# Fitting a nanobody to a MarR family regulator

How can one binder satisfy a surface that mixes nonpolar side chains, charged groups and exposed backbone? Burying the first is usually favorable, while burying the others without partners carries a cost. That is the problem at this site, formed by helices, strands and loops of a MarR family DNA-binding transcriptional regulator from Pseudomonas borbori.

Target: MEAFFFGYQAFTAKADEMLARRGLSRVHHRILFFIGKYPGLSMKQLLGYLGVSKQALNTPLRQLLEMHLVQSLTAEDDKRKRLLGFTAEGAKLELALRREQAKLLQRAFTEAGETAVDGWLQVNLALGHSLPGTLSSEQD

Starting nanobody: QVQLVETGGGLVQPGGSLRLSCTASGFSISNKWMTWYRQAPGKQRELVAVINVPGDGTNYTDSVRGRFTISRDNTKNMVYLQMNSLKPEDTAVYYCNVWGSNSWGQGTQVTVSS

A model of the two together, with the target as the first chain:
Amino acid sequence: MEAFFFGYQAFTAKADEMLARRGLSRVHHRILFFIGKYPGLSMKQLLGYLGVSKQALNTPLRQLLEMHLVQSLTAEDDKRKRLLGFTAEGAKLELALRREQAKLLQRAFTEAGETAVDGWLQVNLALGHSLPGTLSSEQD
Amino acid sequence: QVQLVETGGGLVQPGGSLRLSCTASGFSISNKWMTWYRQAPGKQRELVAVINVPGDGTNYTDSVRGRFTISRDNTKNMVYLQMNSLKPEDTAVYYCNVWGSNSWGQGTQVTVSS
Repeated sequence: MEAFFFGYQAFTAKADEMLARRGLSRVHHRILFFIGKYPGLSMKQLLGYLGVSKQALNTPLRQLLEMHLVQSLTAEDDKRKRLLGFTAEGAKLELALRREQAKLLQRAFTEAGETAVDGWLQVNLALGHSLPGTLSSEQD
Repeated sequence: QVQLVETGGGLVQPGGSLRLSCTASGFSISNKWMTWYRQAPGKQRELVAVINVPGDGTNYTDSVRGRFTISRDNTKNMVYLQMNSLKPEDTAVYYCNVWGSNSWGQGTQVTVSS
């Protein structure tokens, strides 16, 4: 239990600092993560991946739109459908966050070794199966 | 001059494959999300695929998911669309573009017919 808790704190620490300088929090980071992983995703898909209510999503998403980090495009073939993506500035921010987290993971993976990394991945995938809304690669 | 040129279209049988290429000139795609759209005769242009800047995030319209794959090569300033298991309903002019742009090239014709 402790290893999972402190590992997560270490993994998020630099990203949290970078986001805090912009007035953003972990909920914004989760939104940015899914928009980056699934560019052009719909609002329905984003809610499903986050596992939150529309009410819980509206304020942090509006903040990202107003800060010009995220943009919304209306689908040409369905005017009721909004597709979410990054602006140039949002893409820069998300990439910078991922780069810092990748540095931490690379050091940890090198220290732990390949067998431990494989086990860590299997455990995390197993934990993720208990959540509503799974990663799209597993759903497809 | 800022330009996107699509190539690789052609006539193919149902079940066949094509690989479309998009060459960008006059700007770098390295910090831009890239897309493929298509427009069938008498229909509005629809988004087919999107790829993020690192290339590890992709998304597709439902009708092509599992059959089409978008990819990019930032060092060559190119974007690709691998189209497998083609169907007659995939017949359209295909365009690449930057996410959010309304500037369109000539596109490349894909025709799927027996």

All structures and binding outcomes here come from computation, not measurement. Numbering runs sequentially along each chain, without an antibody scheme. Every mutation is in the binder, and each variant is compared with the parent, the best design so far.

## D56S/G57F/T58I

Problem: What happens when three neighbors in CDR2 become serine, phenylalanine and isoleucine?

Solution: The variant underperforms in silico and has no reliable pose. Serine cannot replace Asp56's salt bridge to target Arg98, and bulk arrives where Gly57 and Thr58 only graze the target loop around Pro39. Any of the three could be responsible.

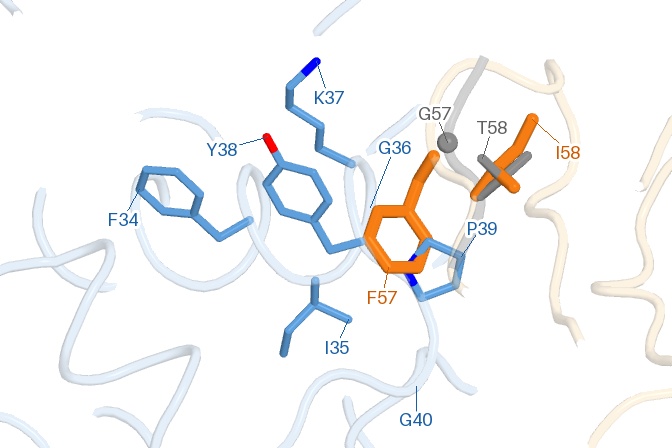
G57F/T58I overlaid on the parent's pose near target Lys37, Tyr38 and Pro39, with old side chains gray, new ones orange and target residues blue. These views use one predicted model apiece and draw its polar contacts as dashes; the text goes by what most predictions agree on, which may be fewer bonds.

## D56W/N59R/W99F

Problem: How do two larger CDR2 residues fare alongside a smaller CDR3 ring?

Solution: A weaker binder is expected, with uncertain placement. The mutations replace Asp56's charge, Asn59's hydrogen bond to the backbone of target Pro39, and Trp99, which lies against target Gly40, Gln71, Leu73 and Leu83 to Gly85. Their effects cannot be separated.

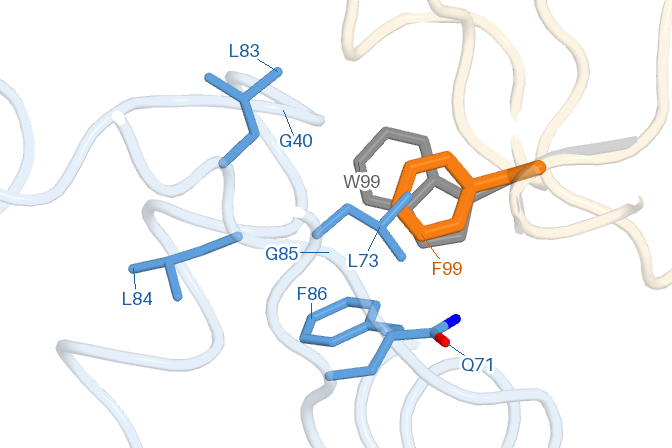
W99F overlaid on the parent's pose beside target Gln71, Leu73 and Leu83.

## G100T

Problem: What does a branched side chain do in place of this CDR3 glycine?

Solution: It is predicted to destabilize the complex. Gly100 only brushes target Leu73. Threonine might crowd that spot or strain the loop, but no dependable pose shows which.

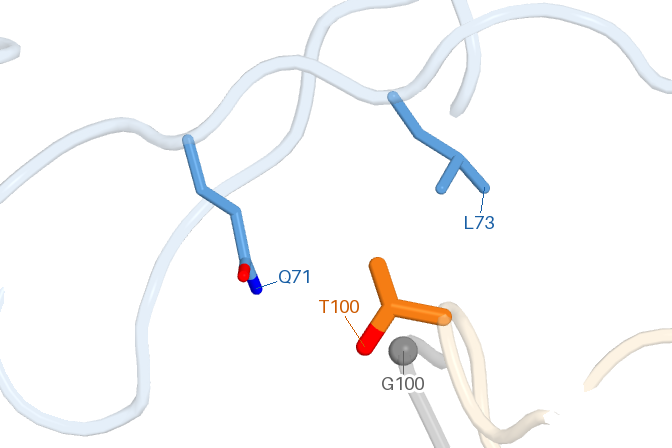
G100T beside target Gln71 and Leu73.

## W99L

Problem: Can leucine stand in for the CDR3 tryptophan?

Solution: This variant is inferior by the score and cannot be placed confidently. Leucine is hydrophobic, but probably lacks the broad, flat face that Trp99 lays on the target's strands.

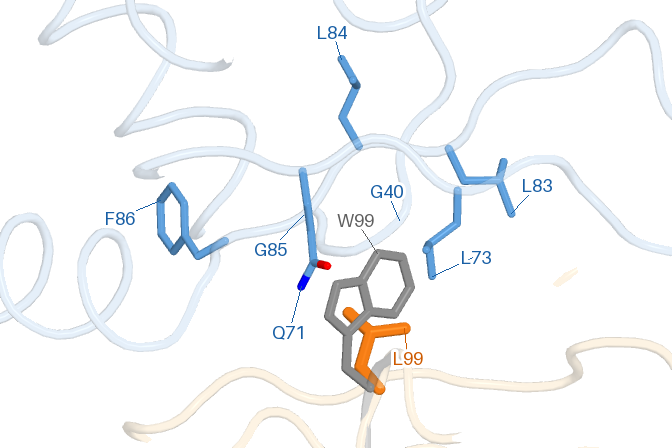
W99L overlaid on the parent's pose near target Leu73, Leu83 and Gly85.

## N59F

Problem: How does an aromatic ring fare at CDR2 position 59?

Solution: The modelled interface deteriorates, leaving no trustworthy pose. Asn59 both rests on target Pro39 and hydrogen-bonds to its backbone. Phenylalanine could offer only the packing.

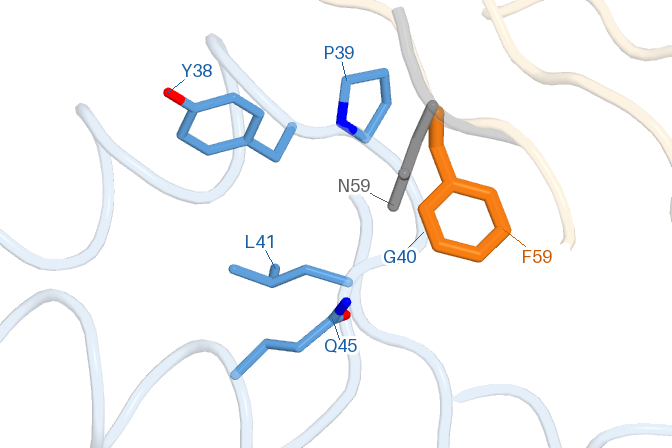
N59F overlaid on the parent's pose near target Tyr38 and Pro39.

## N59G

Problem: What if that side chain is removed?

Solution: Weaker binding is predicted, and the pose is unresolved. Glycine has no side chain to pack or bond against target Pro39, so excess bulk is unlikely to be the only hazard here.

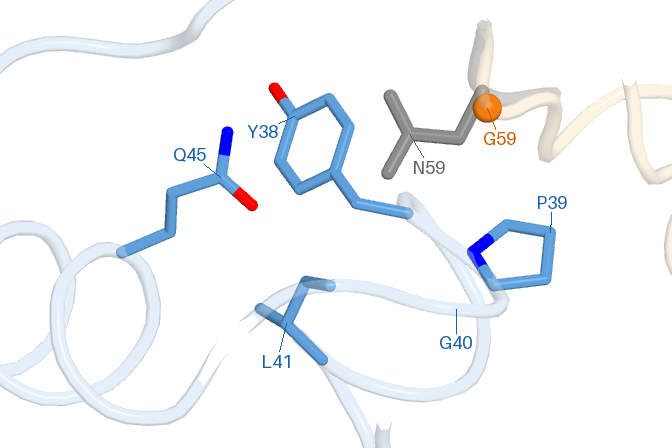
N59G overlaid on the parent's pose near target Pro39 and Gly40.

## N59V

Problem: And valine, which is close to asparagine in size?

Solution: It underperforms in silico, again without a settled pose. Large, absent and similarly sized side chains all lack Asn59's amide, which suggests that this polar group matters.

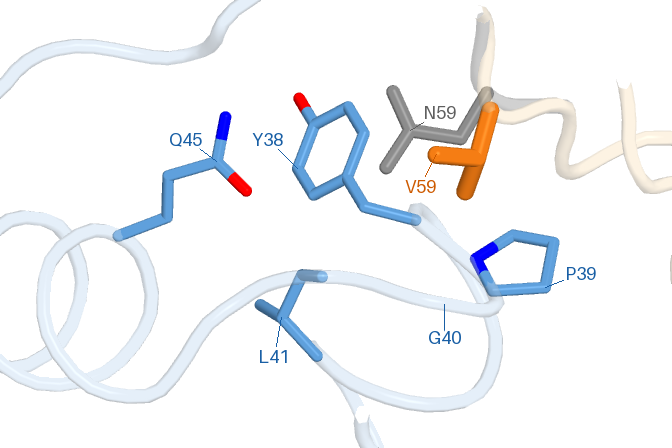
N59V overlaid on the parent's pose near target Pro39 and Leu41.

## D56V

Problem: What follows from making CDR2 position 56 nonpolar?

Solution: The mutation is predicted to destabilize the complex, and no convincing pose emerges. Valine cannot pair with target Arg98 as Asp56 does, so this single change points to the value of the salt bridge.

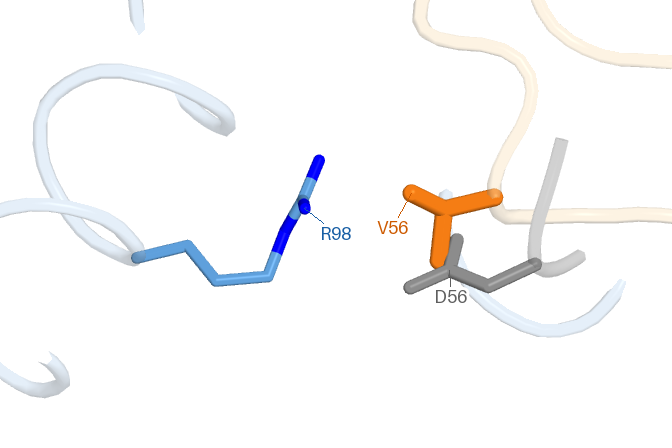
D56V beside target Arg98.

## I51L/D56S/G100A

Problem: How do two CDR2 mutations combine with alanine in CDR3?

Solution: The combination is inferior by the score, with its pose in doubt. Ile51 and Gly100 only skim target Pro39 and Leu73, respectively. Losing Asp56's salt bridge is a plausible cause, though not isolated here.

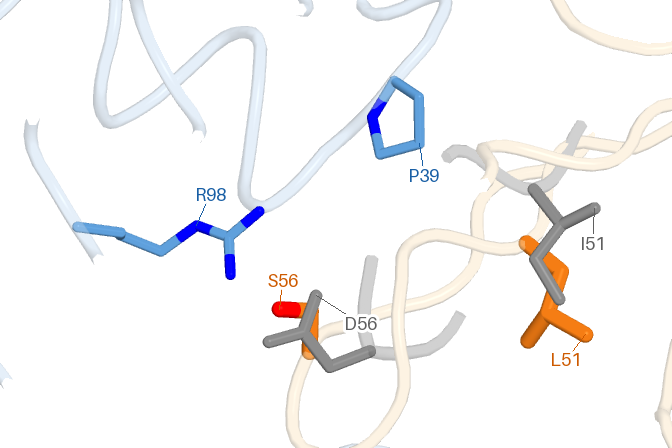
I51L/D56S with target Pro39 and Arg98.

## W33Q

Problem: What happens when a CDR1 tryptophan becomes glutamine?

Solution: The modelled interface improves greatly, and this variant becomes the parent. Trp33 packs against target Ile35, Pro39, Gly85 and Phe86. Gln33 keeps the Phe86 contact and hydrogen-bonds to that residue's backbone. A slim polar side chain seems to suit this exposed backbone better than a large ring, even though binder Asn59 loses its hydrogen bond.

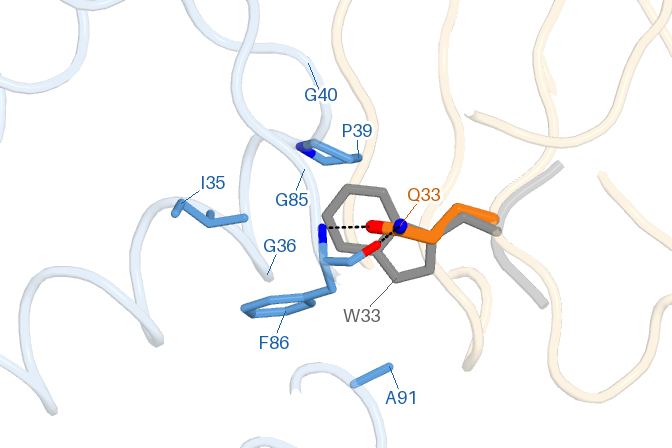
W33Q near target Ile35, Pro39 and Phe86.

## N31W/P54L/G100A

Problem: What comes of one hydrophobic substitution in each CDR?

Solution: A stronger binder is expected, and all three mutations carry forward. Asn31 has no steady contact, whereas Trp31 covers Ala88, Ala91, Lys92 and Leu95 on a target helix. Leu54 meets target Leu95 as proline did, and Ala100 packs on target Gln71 and Leu73, beyond glycine's light touch.

Binder Gln33 also gains a hydrogen bond to the backbone of target Ile35, and Asn59 regains its own, while Asn52 leaves target Pro39. Added nonpolar burial may explain the gain, but no mutation can be singled out.

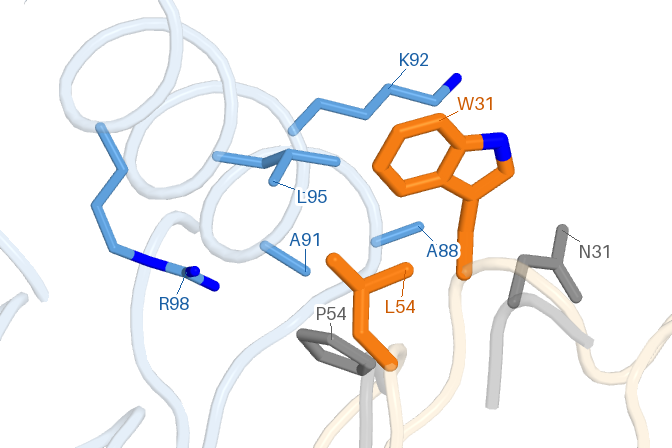
N31W/P54L beside target Ala88, Ala91, Lys92 and Leu95.

## W99F

Problem: How does phenylalanine at CDR3 position 99 fare alone, in this parent?

Solution: It outperforms in silico and is kept. Phe99 packs against the same target residues as Trp99, while giving up a hydrogen bond that tryptophan makes here to the backbone of target Gln71. The contacts do not explain the gain; perhaps the smaller ring fits more easily. Its earlier showing in D56W/N59R/W99F was a poor guide, since the parent and accompanying mutations differed.

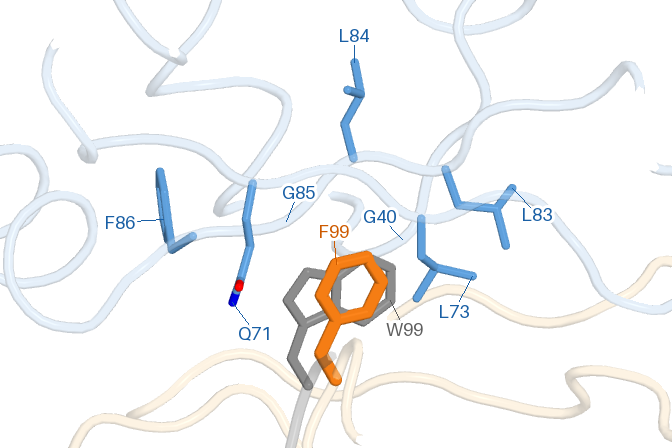
W99F beside target Gln71, Leu73, Leu83 and Gly85.

## Q33D/N52V/F99Q

Problem: What if polarity is rearranged across all three CDRs?

Solution: The variant is expected to be a far weaker binder and lacks a credible pose. Aspartate is shorter than Gln33 and cannot donate hydrogen bonds to the target backbone. Valine cannot make Asn52's bond to the backbone of target Gly36, and glutamine removes Phe99's ring. All three may contribute.

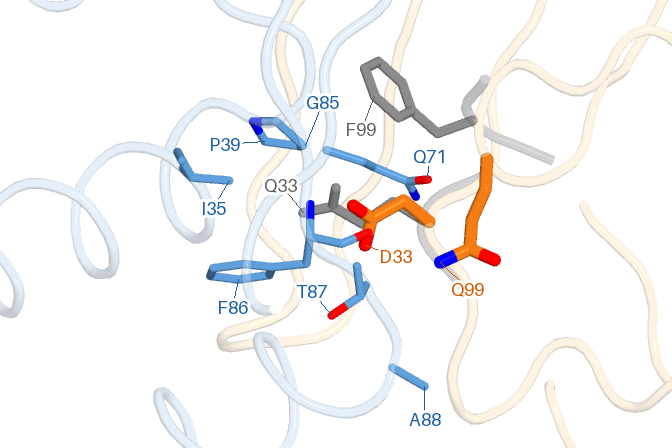
Q33D/F99Q overlaid on the parent's pose near target Ile35, Gln71 and Phe86.

## N59W

Problem: How does tryptophan behave at CDR2 position 59?

Solution: The modelled interface deteriorates sharply. Asn59 packs on target Tyr38 and Pro39 and bonds to the latter's backbone, while Trp59 hardly reaches Pro39. Gln33's bond to target Ile35 goes too, as do framework Gln44's contact with target Asp77 and framework Arg45's salt bridge to target Glu76. Such scattered losses suggest that the whole binder shifts.

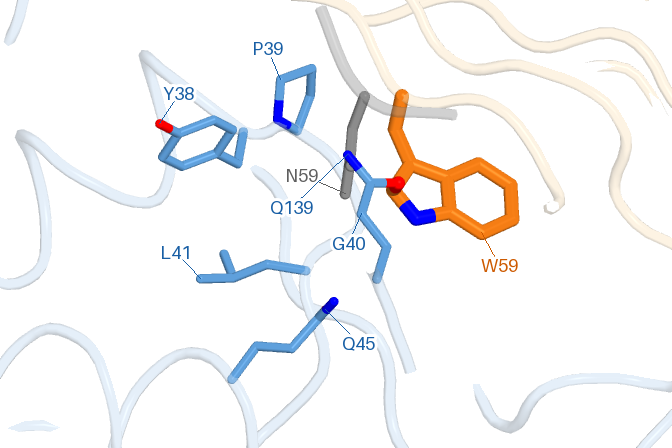
N59W near target Tyr38 and Pro39.

## F99Y

Problem: What does a hydroxyl on the CDR3 ring do?

Solution: Tyrosine is inferior by the score. It adds hydrogen bonds to the backbone of target Leu83, Leu84 and Gly85, but loses Phe99's packing on target Gly40 and Leu83. The new bonds may not repay the cost of burying a hydroxyl and reseating the ring.

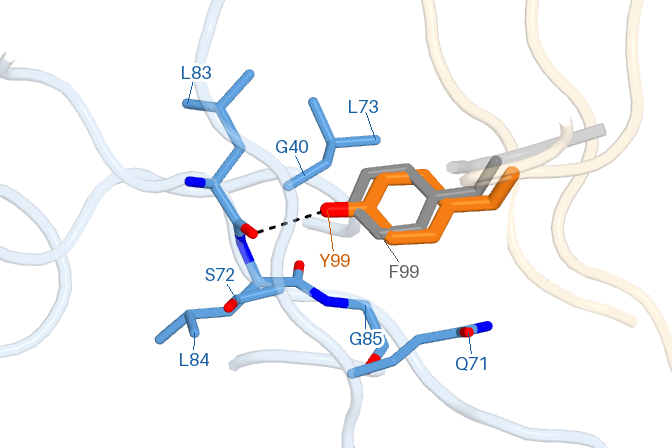
F99Y beside target Leu83, Leu84 and Gly85.

## V53G/F99W/A100G

Problem: What results from glycine in CDR2 plus the original CDR3 residues?

Solution: The set is predicted to destabilize the complex severely. Gly53 loses valine's contact with target Ala91, and Gly100 only grazes what alanine packed against, although Trp99 keeps the ring's partners. Binder Trp31, Gln33 and Asn52 also lose contacts with target Ala88, Ile35 and Gly36, respectively, as Asn52 returns to Pro39. The glycines may loosen the fit, but the blame cannot be divided.

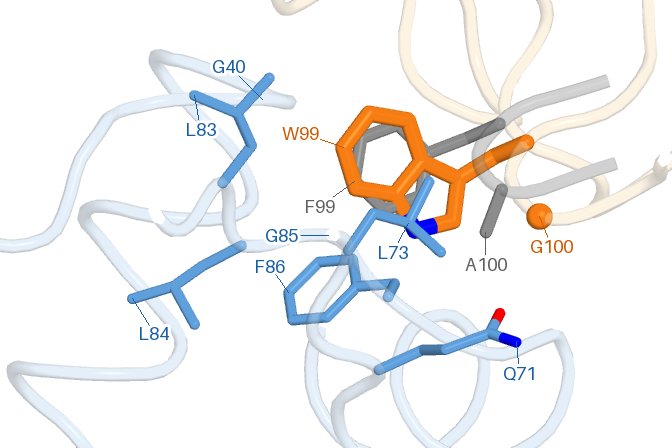
F99W/A100G near target Gln71 and Leu73.

## V53W

Problem: How does a much larger side chain fare at CDR2 position 53?

Solution: It underperforms in silico by a wide margin. Trp53 keeps valine's contact with target Ala91 and reaches target Leu95, but binder Leu54 loses its hold there. Gln33's bond to target Ile35 disappears, and Asn52's packing moves from target Gly36 to Pro39. The ring apparently gains contact at its neighbors' expense.

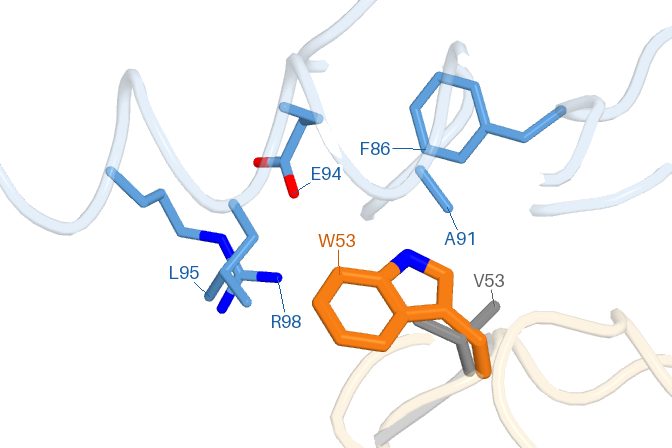
V53W beside target Ala91 and Leu95.

## W31L/I51D/F99N

Problem: What happens when two aromatic residues shrink and CDR2 gains a charge?

Solution: Much weaker binding is predicted, with no secure pose. Leucine offers the target helix less surface than Trp31, and asparagine is a small, polar substitute for Phe99. Ile51 has little target contact, so aspartate there may instead disturb the nanobody's own packing. These remain untested explanations.

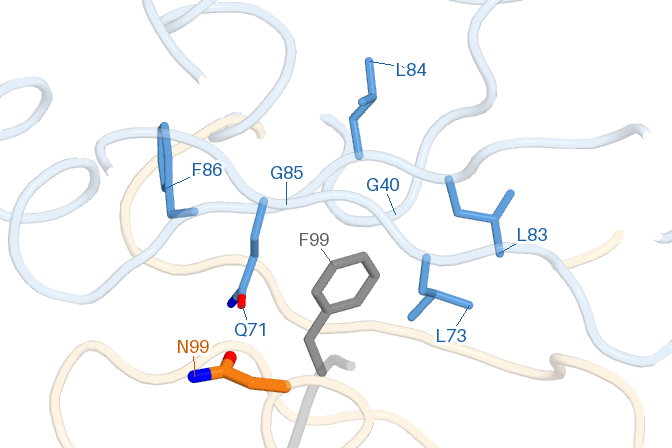
F99N overlaid on the parent's pose near target Gln71, Leu73 and Leu83.

## The resulting design

The best design carries N31W/W33Q/P54L/W99F/G100A. It far outperforms the starting nanobody in silico, and its interface is predicted with confidence.

Final nanobody: QVQLVETGGGLVQPGGSLRLSCTASGFSISWKQMTWYRQAPGKQRELVAVINVLGDGTNYTDSVRGRFTISRDNTKNMVYLQMNSLKPEDTAVYYCNVFASNSWGQGTQVTVSS

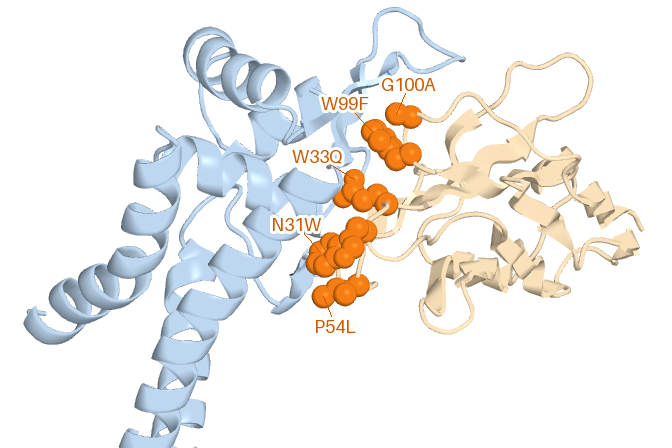
The final complex, with the target pale blue, the binder pale orange and side chains that differ from the start as orange spheres.

## What this target wants from a binder

The predictions favor amides facing the target's exposed backbone: binder Gln33 for Ile35 and Phe86, and binder Asn59 for Pro39. Asn52's bond to target Gly36 fits this pattern but is never tested alone. They also favor an acidic residue at binder position 56, opposite target Arg98. The Arg45 salt bridge to target Glu76 and Thr58's backbone bond to target Lys37 add further polar links in the model.

Nonpolar side chains need the right size. Against the target strands around Leu73 and Leu83, binder position 99 does best with phenylalanine, ahead of tryptophan and tyrosine. The target helix from Ala88 to Leu95 accommodates binder Trp31, Val53 and Leu54, while Ala100 sits by target Gln71 and Leu73. The evidence for Trp31, Leu54 and Ala100 comes only from combined mutations.

The predictions discourage removing Asp56's charge or Asn59's amide, placing tryptophan at 33 or 53, and dropping the ring at 99. Extra contacts or hydrogen bonds appear to be a poor trade when they unseat the packing around them.